Our target is uL29, a protein of the large ribosomal subunit from Cyanophyceae. The site is mostly helical and rich in glutamate, with lysines and hydrophobic side chains among the acids.

Here is the target: MPLPKIDDWRELSDEEISEQILATKKELFELRLQKATRQLEKPHLVRHAKHKLAQLMLLESQRTAAAKEK

And here is the starting antibody Fv: VH: EVQLVESGGGLVKPGGSLRLSCAASGFTFSIFSMHWVRQTPEKRLEWVATISENGDYTYFPDSVKGRFTISRDNAKNSLYLQMNSLRAEDTAVYYCARGVGGGSTYSHVYMLVWGQGTTVTVSS VL: DIVMTQTPLSLSVTPGQPASISCKSSQRLLDSNGLRFLNWYLQKPGQSPQLLIYYASKRASGVPDRFSGSGSGTDFTLKISRVEAEDVGVYYCMQSGQYPYTFGGGTKVEIK

Structure prediction before any mutation:
């Protein structure tokens, strides 16, 4: 399944981006714990969560920079 | 305009099966969690299923776990609910809903947009 | 499972008067990042539910400011400062802080 592009996330509000970042960080923590305890059966989930987090954090940074220019 | 249109409801005998569909339009389907919520004849609302934006996670209450499956086809902007081993208690109007918020392993979503519903009747 | 208890079960309100609906959870609704995962929906006659309030106190887009939500822990309240004819319907609270998501039993609001 193709991963989302950063432009896909632009439909979300600033509040929704912030909540998605927090949720994705929690997801990633749990997946890493499962991997460390050999309970992770689907390793692609880590890659997907990392990708999502990176895109959301970049988008958040872009929106913060745009707000400062105002 | 954001729209969700459910279909596939009908009359079915106990033990039978139905597959519900939800067609989505007007938004980028692939970044939202999707949900099924049903309303019983007594007007109680019950959450039925959740699927994450890319389909990696699914969740169900115990009342339907093992009998229902949820799936999505992001290329077709479509959400599905496969209902097996139906019981009289499954009689309800079934709504699909678009979630907002943490649509993965965490229960931090709210249903922003709801469809019009499709009726499932399970009766002898 | 978190049980959500709404009171009253029904209200009959004179137009222009305030209304208040209580929603109590059987467990604390713990937040993430300070957010309280308690939502309010209105189902007008013949319609599907629509979101009014999310995160306990935030109004959804297009919802008039006469609607307000408050509360924390186990006790949450929806207030309508002046009830209008278009506010008639059944109000539901919902917790989305943990699976399974659960709804209150509903509160029917009518105009007398």
């Amino acid at each position: 399944m193709p991963l989302p592009k950063i432009d896909d996330w632009r439909e979300l509000s600033d509040e929704e981006i912030s909540e998605q970042i927090l949720a994705t960080k929690k997801e990633l923590f749990e997946l890493r714990l499962q991997k460390a305890t050999r309970q992770l059966e689907k390793p692609h989930l880590v890659r997907h969560a990392k990708h999502k987090l990176a895109q959301l954090m970049l988008l958040e940074s872009q929106r913060t920079a745009a707000a400062k220019e105002k | 305009e954001v729209q969700l249109v459910e279909s596939g409801g009908g009359l079915v005998k106990p033990g039978g099966s139905l597959r519900l569909s939800c067609a989505a339009s007007g938004f980028t389907f692939s970044i939202f969690s999707m949900h099924w919520v049903r309303q019983t004849p007594e007007k109680r609302l019950e959450w039925v299923a959740t699927i994450s934006e890319n389909g990696d996670y699914t969740y169900f209450p115990d009342s339907v776990k093992g009998r229902f499956t949820i799936s999505r086809d992001n290329a077709k902007n479509s959400l599905y609910l496969q209902m097996n081993s139906l019981r009289a208690e499954d009689t309800a109007v079934y709504y699909c809903a678009r979630g907002v918020g943490g649509g993965s392993t965490y229960s931090h979503v709210y249903m922003l947009v709801w469809g019009q519903g499709t009726t499932v009747t399970v009766s002898s | 499972d978190i049980v959500m208890t709404q009171t009253p079960l029904s209200l009959s309100v004179t137009p222009g008067q305030p209304a208040s609906i209580s929603c109590k959870s059987s467990q604390r609704l713990l937040d993430s990042n300070g957010l309280r995962f308690l939502n309010w929906y209105l189902q007008k006659p013949g319609q599907s539910p629509q979101l009014l309030i999310y995160y306990a106190s935030k109004r959804a887009s297009g919802v008039p400011d006469r609607f307000s939500g408050s509360g924390s822990g186990t006790d949450f309240t929806l207030k309508i400062s002046r009830v209008e004819a278009e506010d008639v319907g059944v109000y539901y609270c919902m917790q989305s802080g943990q699976y399974p998501y659960t709804f209150g039993g509903g509160t029917k609001v009518e105009i007398k």

All structures and binding effects here come from computation, not measurement. Numbering is sequential along each chain, and binder residues are marked heavy or light. Each mutant is compared with the parent sequence, meaning the best design so far.

We begin with heavy I31P + light N33V. The isoleucine rests against target D8, W9 and L12, and the asparagine against target L22. Where these edits are made, predicted affinity slips. No reliable pose emerges, so we cannot apportion the blame.

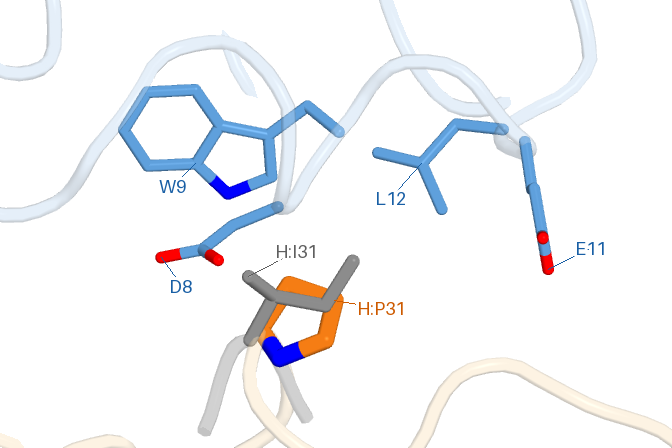
Heavy I31P, old side chain gray and new orange, with target D8, W9, E11 and L12 in blue. These views use one predicted model apiece and draw its polar contacts as dashes; the text follows the consensus of the predictions, so the two can differ.

Take heavy Y57N. This CDR-H2 tyrosine lies against target E27 and L45 and hydrogen-bonds to the glutamate. The edit likely disfavors complex formation. The pose is uncertain, but asparagine may be too short to span those residues.

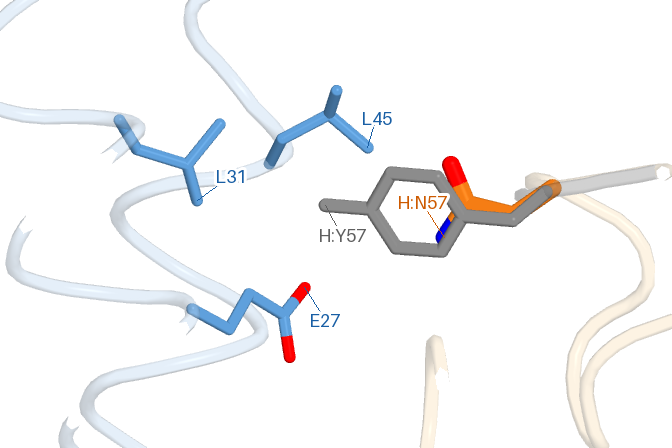
Heavy Y57N, overlaid on the parent pose, with target E27, L31 and L45.

Light S32L replaces a CDR-L1 serine that hydrogen-bonds to target K26. Carrying it, the binder is essentially unchanged in predicted binding. Leucine leans on target L22 and K26, perhaps repaying the lost bond. We keep the serine.

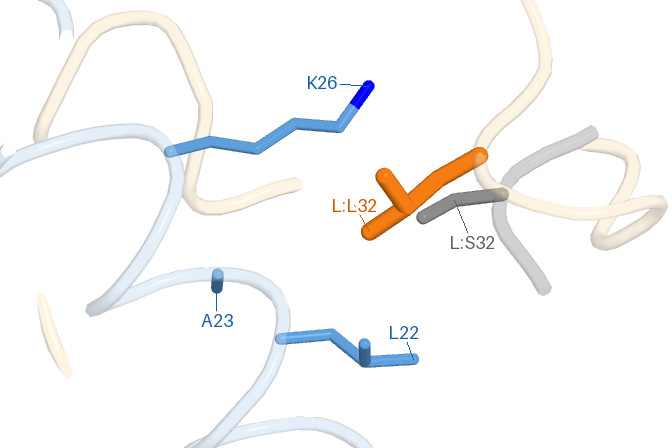
Light S32L with target L22, A23 and K26.

Heavy N54D alters a CDR-H2 residue that grazes target M1 and H48. This mutant is a weaker predicted hit than the parent sequence. Without a dependable pose, the reason stays open.

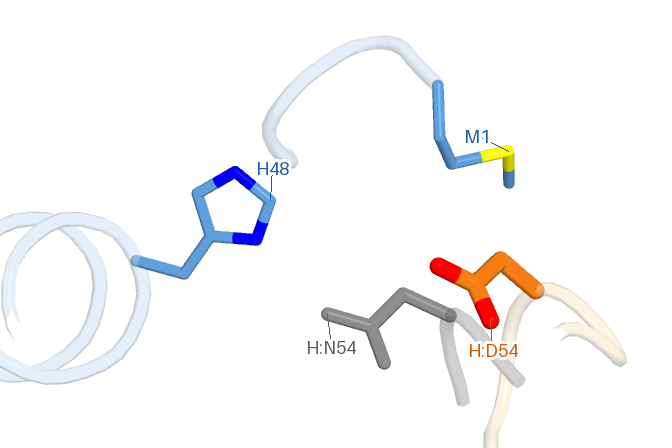
Heavy N54D with target M1 and H48.

Now heavy Y110R, in CDR-H3, where the tyrosine only brushes target E16. With this edit, predicted affinity climbs sharply. Arginine forms a salt bridge with target E19, and a long, positive side chain plausibly suits this acidic stretch of helix. This becomes the parent sequence.

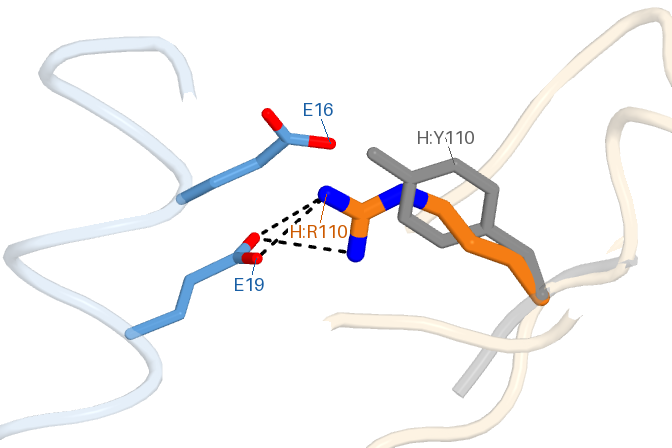
Heavy Y110R with target E16 and E19.

Heavy R110N exchanges that partner of target E19 for an amide. It likely disfavors complex formation strongly. The binder cannot be placed with confidence, but a short, neutral residue could not supply the salt bridge.

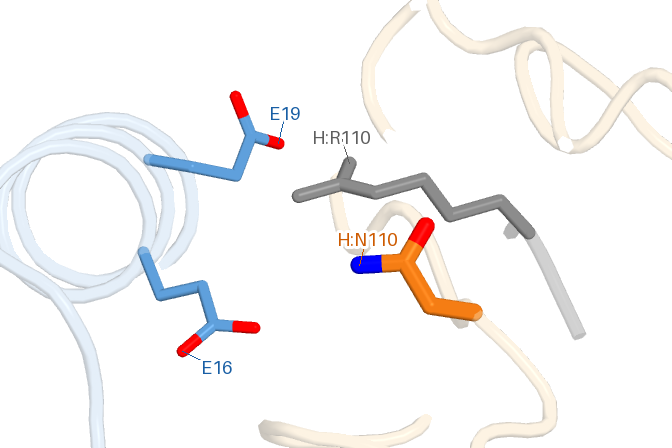
Heavy R110N with target E16 and E19.

We return to heavy Y57N on this parent sequence, where the tyrosine still meets target E27 and L45. Carrying the edit, the binder is impaired in predicted binding. Asparagine makes no lasting target contact, which supports the idea that reach matters here.

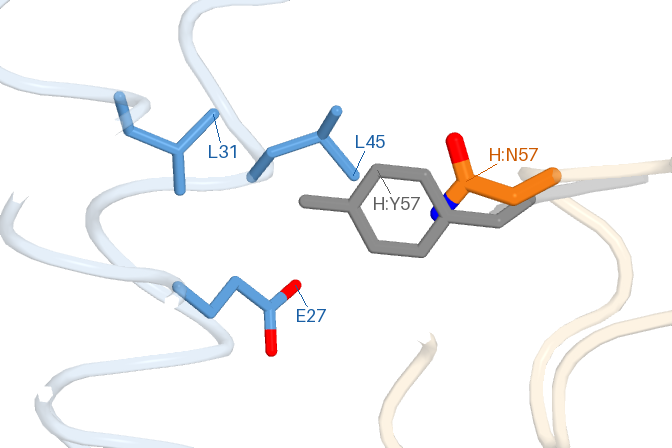
Heavy Y57N with target E27, L31 and L45.

Heavy T105K changes a CDR-H3 threonine with no stable target contact. The mutant is a stronger predicted hit and becomes the parent sequence. Lysine finds no steady partner in this model either, though heavy I31 now reaches target P4. The contacts offer little explanation; general attraction to the acidic surface is one possibility.

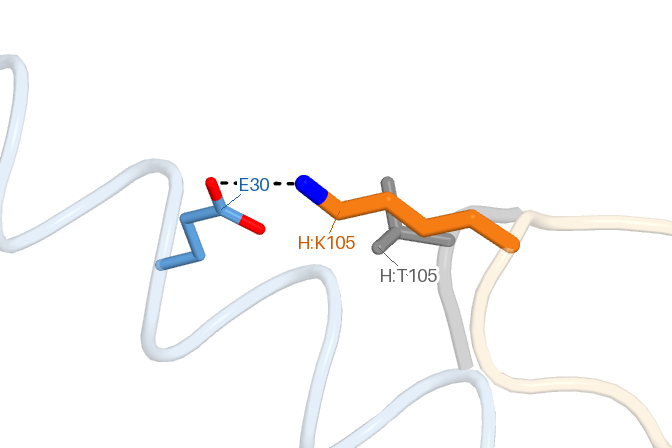
Heavy T105K with target E30.

Consider heavy N54D+V100P. The asparagine skims target M1, L3 and H48, and the valine skims target Q20. Where both edits are made, modelled affinity drops. The new residues remain peripheral, while heavy R110 gains a salt bridge to target E15 and heavy I31 loses target P4. Heavy N54D also fared worse alone, so the proline need not be responsible.

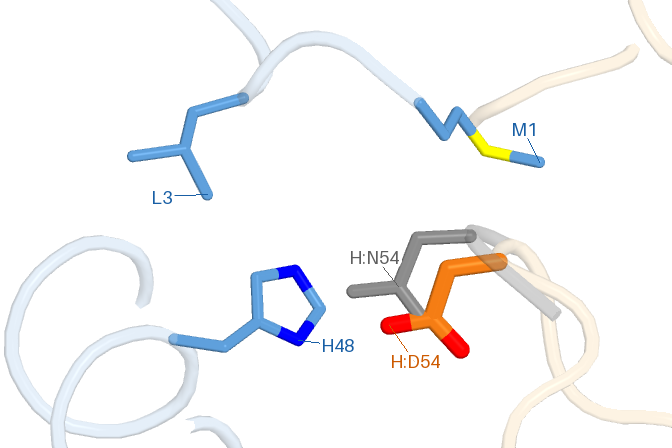
Heavy N54D with target M1, L3 and H48.

In heavy S30Y + light K58R, the old serine sits at the edge of target P4 and D8, and the lysine pairs with target E15. Together the edits likely disfavor complex formation. Yet tyrosine lies against both of the serine's neighbours and hydrogen-bonds to target D8, and arginine keeps the salt bridge. The cost may lie nearby: heavy I31 loses target L12, and heavy D56 shifts its hydrogen bond from target H48 to H44.

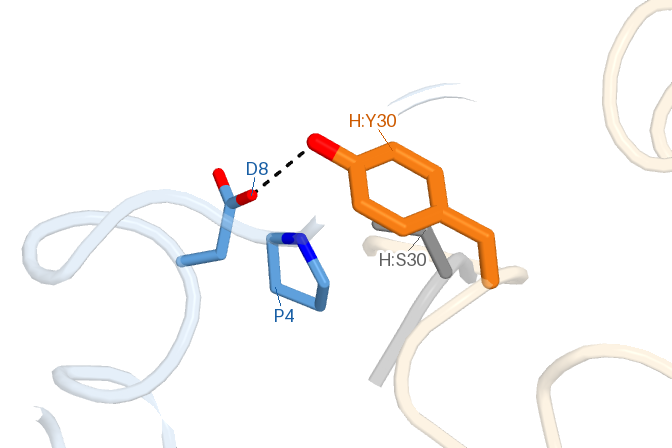
Heavy S30Y with target P4 and D8.

Next is heavy E53F+S104A. The glutamate forms a salt bridge with target K52, and the serine touches target E27. Carrying both edits, the binder is improved in predicted binding, and we adopt it as the parent sequence. Phenylalanine settles against target P4, W9 and K52, alanine makes only glancing contact, and light S32 loses its bond to target K26. Covering a hydrophobic patch may be worth more than the salt bridge, although neither edit is tested alone.

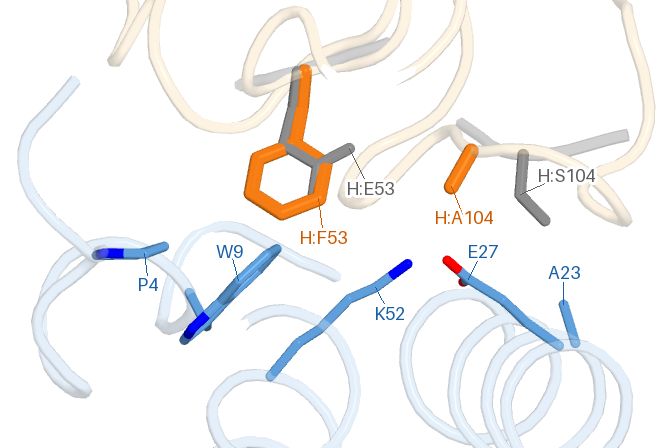
Heavy E53F+S104A with target P4, W9, A23, E27 and K52.

Heavy D56P replaces an aspartate that contacts target L45 and H48 and hydrogen-bonds to the histidine. This mutant is a weaker predicted hit than the parent sequence. Proline retains only target L45, suggesting that the histidine contact matters, though a stiffer loop could also contribute.

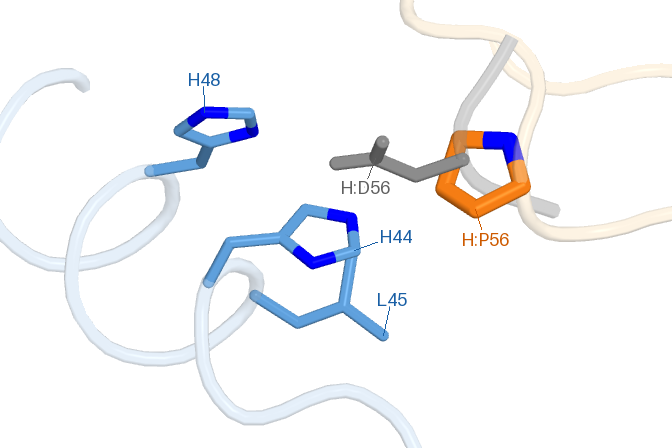
Heavy D56P with target H44, L45 and H48.

Heavy F53W+Y57F changes two rings, the first lying on target P4, W9 and K52, the second on target E27 and L45. With these edits, computed affinity slips. Both new rings keep those neighbours, but the hydrogen bond to target E27 disappears, and heavy R72 leaves target M1. The missing hydroxyl, the bulkier tryptophan, or both could be responsible.

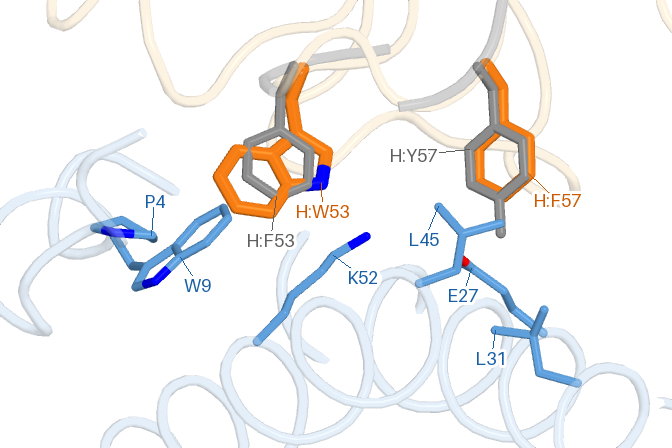
Heavy F53W+Y57F with target P4, W9, E27, L31, L45 and K52.

Over in CDR-H1, heavy F32M replaces a ring resting on target E11 and L12. It likely leaves complex formation about the same. Methionine holds only target E11, so the leucine contact seems dispensable at this position. The parent sequence stays.

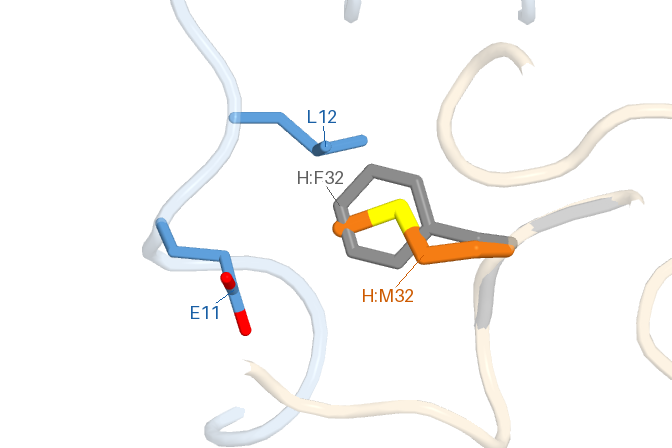
Heavy F32M with target E11 and L12.

Heavy F32Y adds a hydroxyl to that same ring. Carrying it, the binder shows no clear change in predicted binding. Tyrosine keeps both contacts and hydrogen-bonds to target E11, but heavy T28 loses its backbone bond to that residue, so the effects may cancel. We keep phenylalanine.

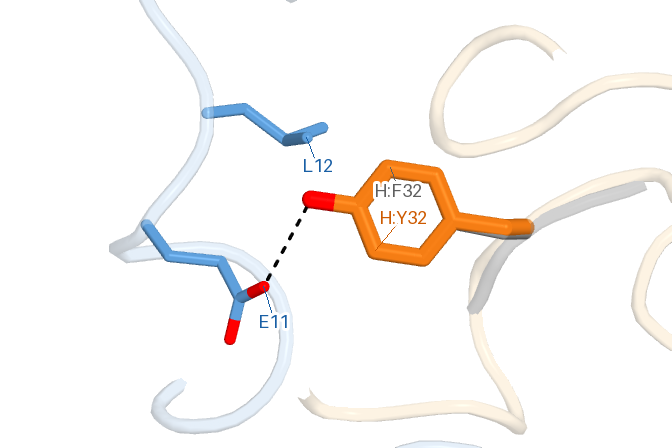
Heavy F32Y with target E11 and L12.

Now heavy G101P+Y106S. The glycine backbone bonds to target Q20, while the tyrosine lies along target A23, K26, E27 and E30, hydrogen-bonding to E30. This mutant is a far weaker predicted hit. The pose changes: proline keeps the backbone bond and meets target W9, E11 and L12, while serine has no steady partner. Losing the ring or reshaping CDR-H3 could each explain the result.

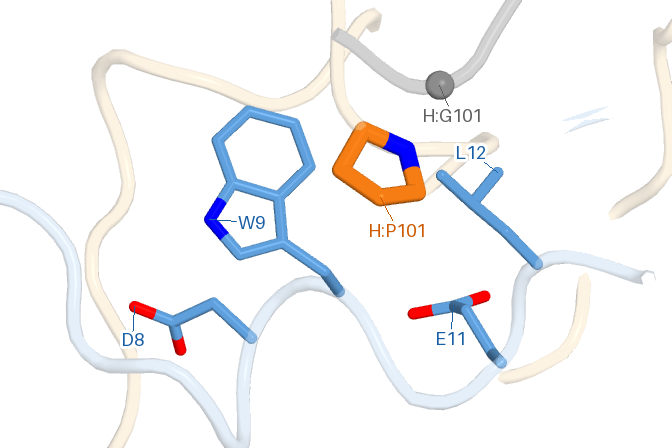
Heavy G101P with target D8, W9, E11 and L12.

Heavy D56L+R110S replaces the aspartate on target L45 and H48 and the arginine paired with target E19. Where both edits are made, predicted affinity falls steeply. Leucine touches target M1, L45 and H48 without a hydrogen bond, and serine holds nothing steadily. Given heavy R110N, the lost salt bridge is a reasonable suspect, but the leucine's share is unknown.

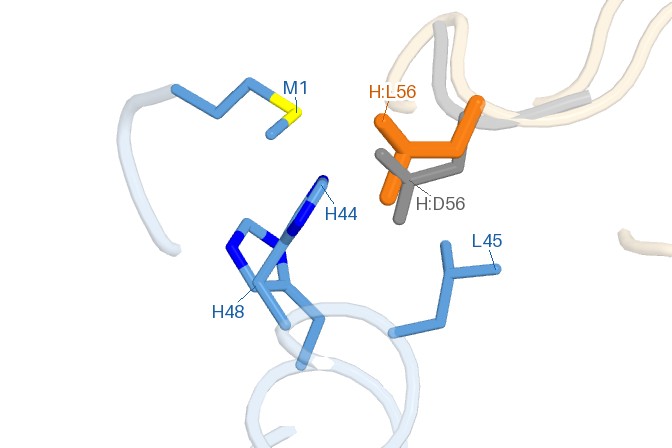
Heavy D56L with target M1, H44, L45 and H48.

Heavy Y57L puts an aliphatic side chain where tyrosine meets target E27 and L45. It likely disfavors complex formation. Leucine scarcely reaches either residue, so hydrophobicity alone appears not to replace the ring and its hydroxyl.

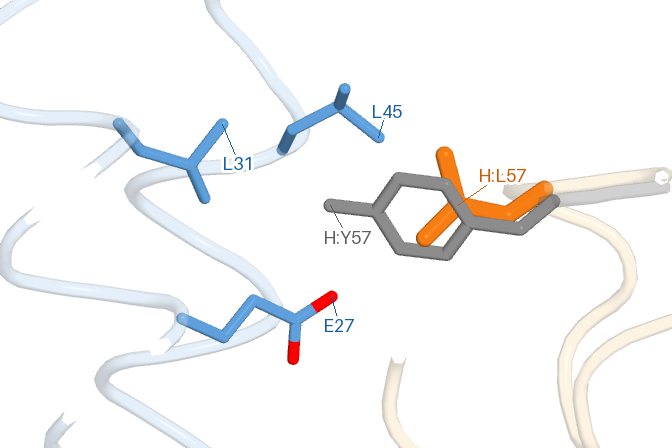
Heavy Y57L with target E27, L31 and L45.

The best design overall therefore carries heavy E53F+S104A+T105K+Y110R, and it is predicted to bind far better than the start.

Here is its sequence: VH: EVQLVESGGGLVKPGGSLRLSCAASGFTFSIFSMHWVRQTPEKRLEWVATISFNGDYTYFPDSVKGRFTISRDNAKNSLYLQMNSLRAEDTAVYYCARGVGGGAKYSHVRMLVWGQGTTVTVSS VL: DIVMTQTPLSLSVTPGQPASISCKSSQRLLDSNGLRFLNWYLQKPGQSPQLLIYYASKRASGVPDRFSGSGSGTDFTLKISRVEAEDVGVYYCMQSGQYPYTFGGGTKVEIK

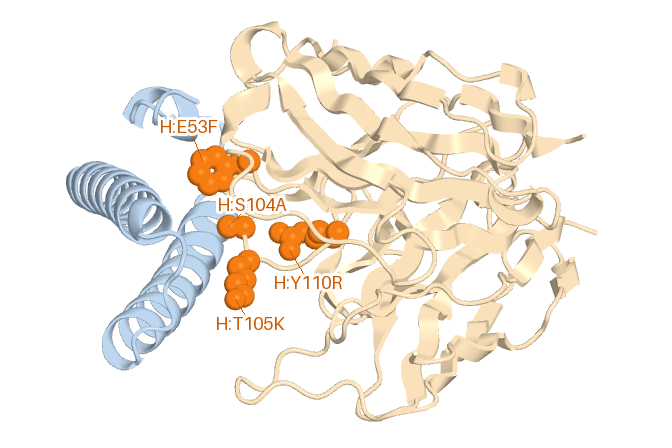
The whole final complex, target pale blue and binder pale orange, with side chains that differ from the start as orange spheres.

So what does this target want? The predictions favor positive charge facing its glutamates, above all heavy R110 against target E19. In the confidently modelled final interface, heavy K105 also pairs with target E30, and light K58 with target E15.

They also favor aromatic rings: tyrosine at heavy 57 across target E27 and L45 and, on the evidence of paired edits, phenylalanine at heavy 53 over target P4 and W9 and tyrosine at heavy 106 along the helix. Heavy D56 supplies a hydrogen bond to target H48, and heavy I31 covers target W9 and L12, while heavy 32 and light 32 tolerate the changes tried.

The predictions argue against short, neutral residues at heavy 110, smaller side chains at heavy 57, and aspartate at heavy 54. Every mutant adding a loop proline also fares worse, though only heavy D56P tests one alone.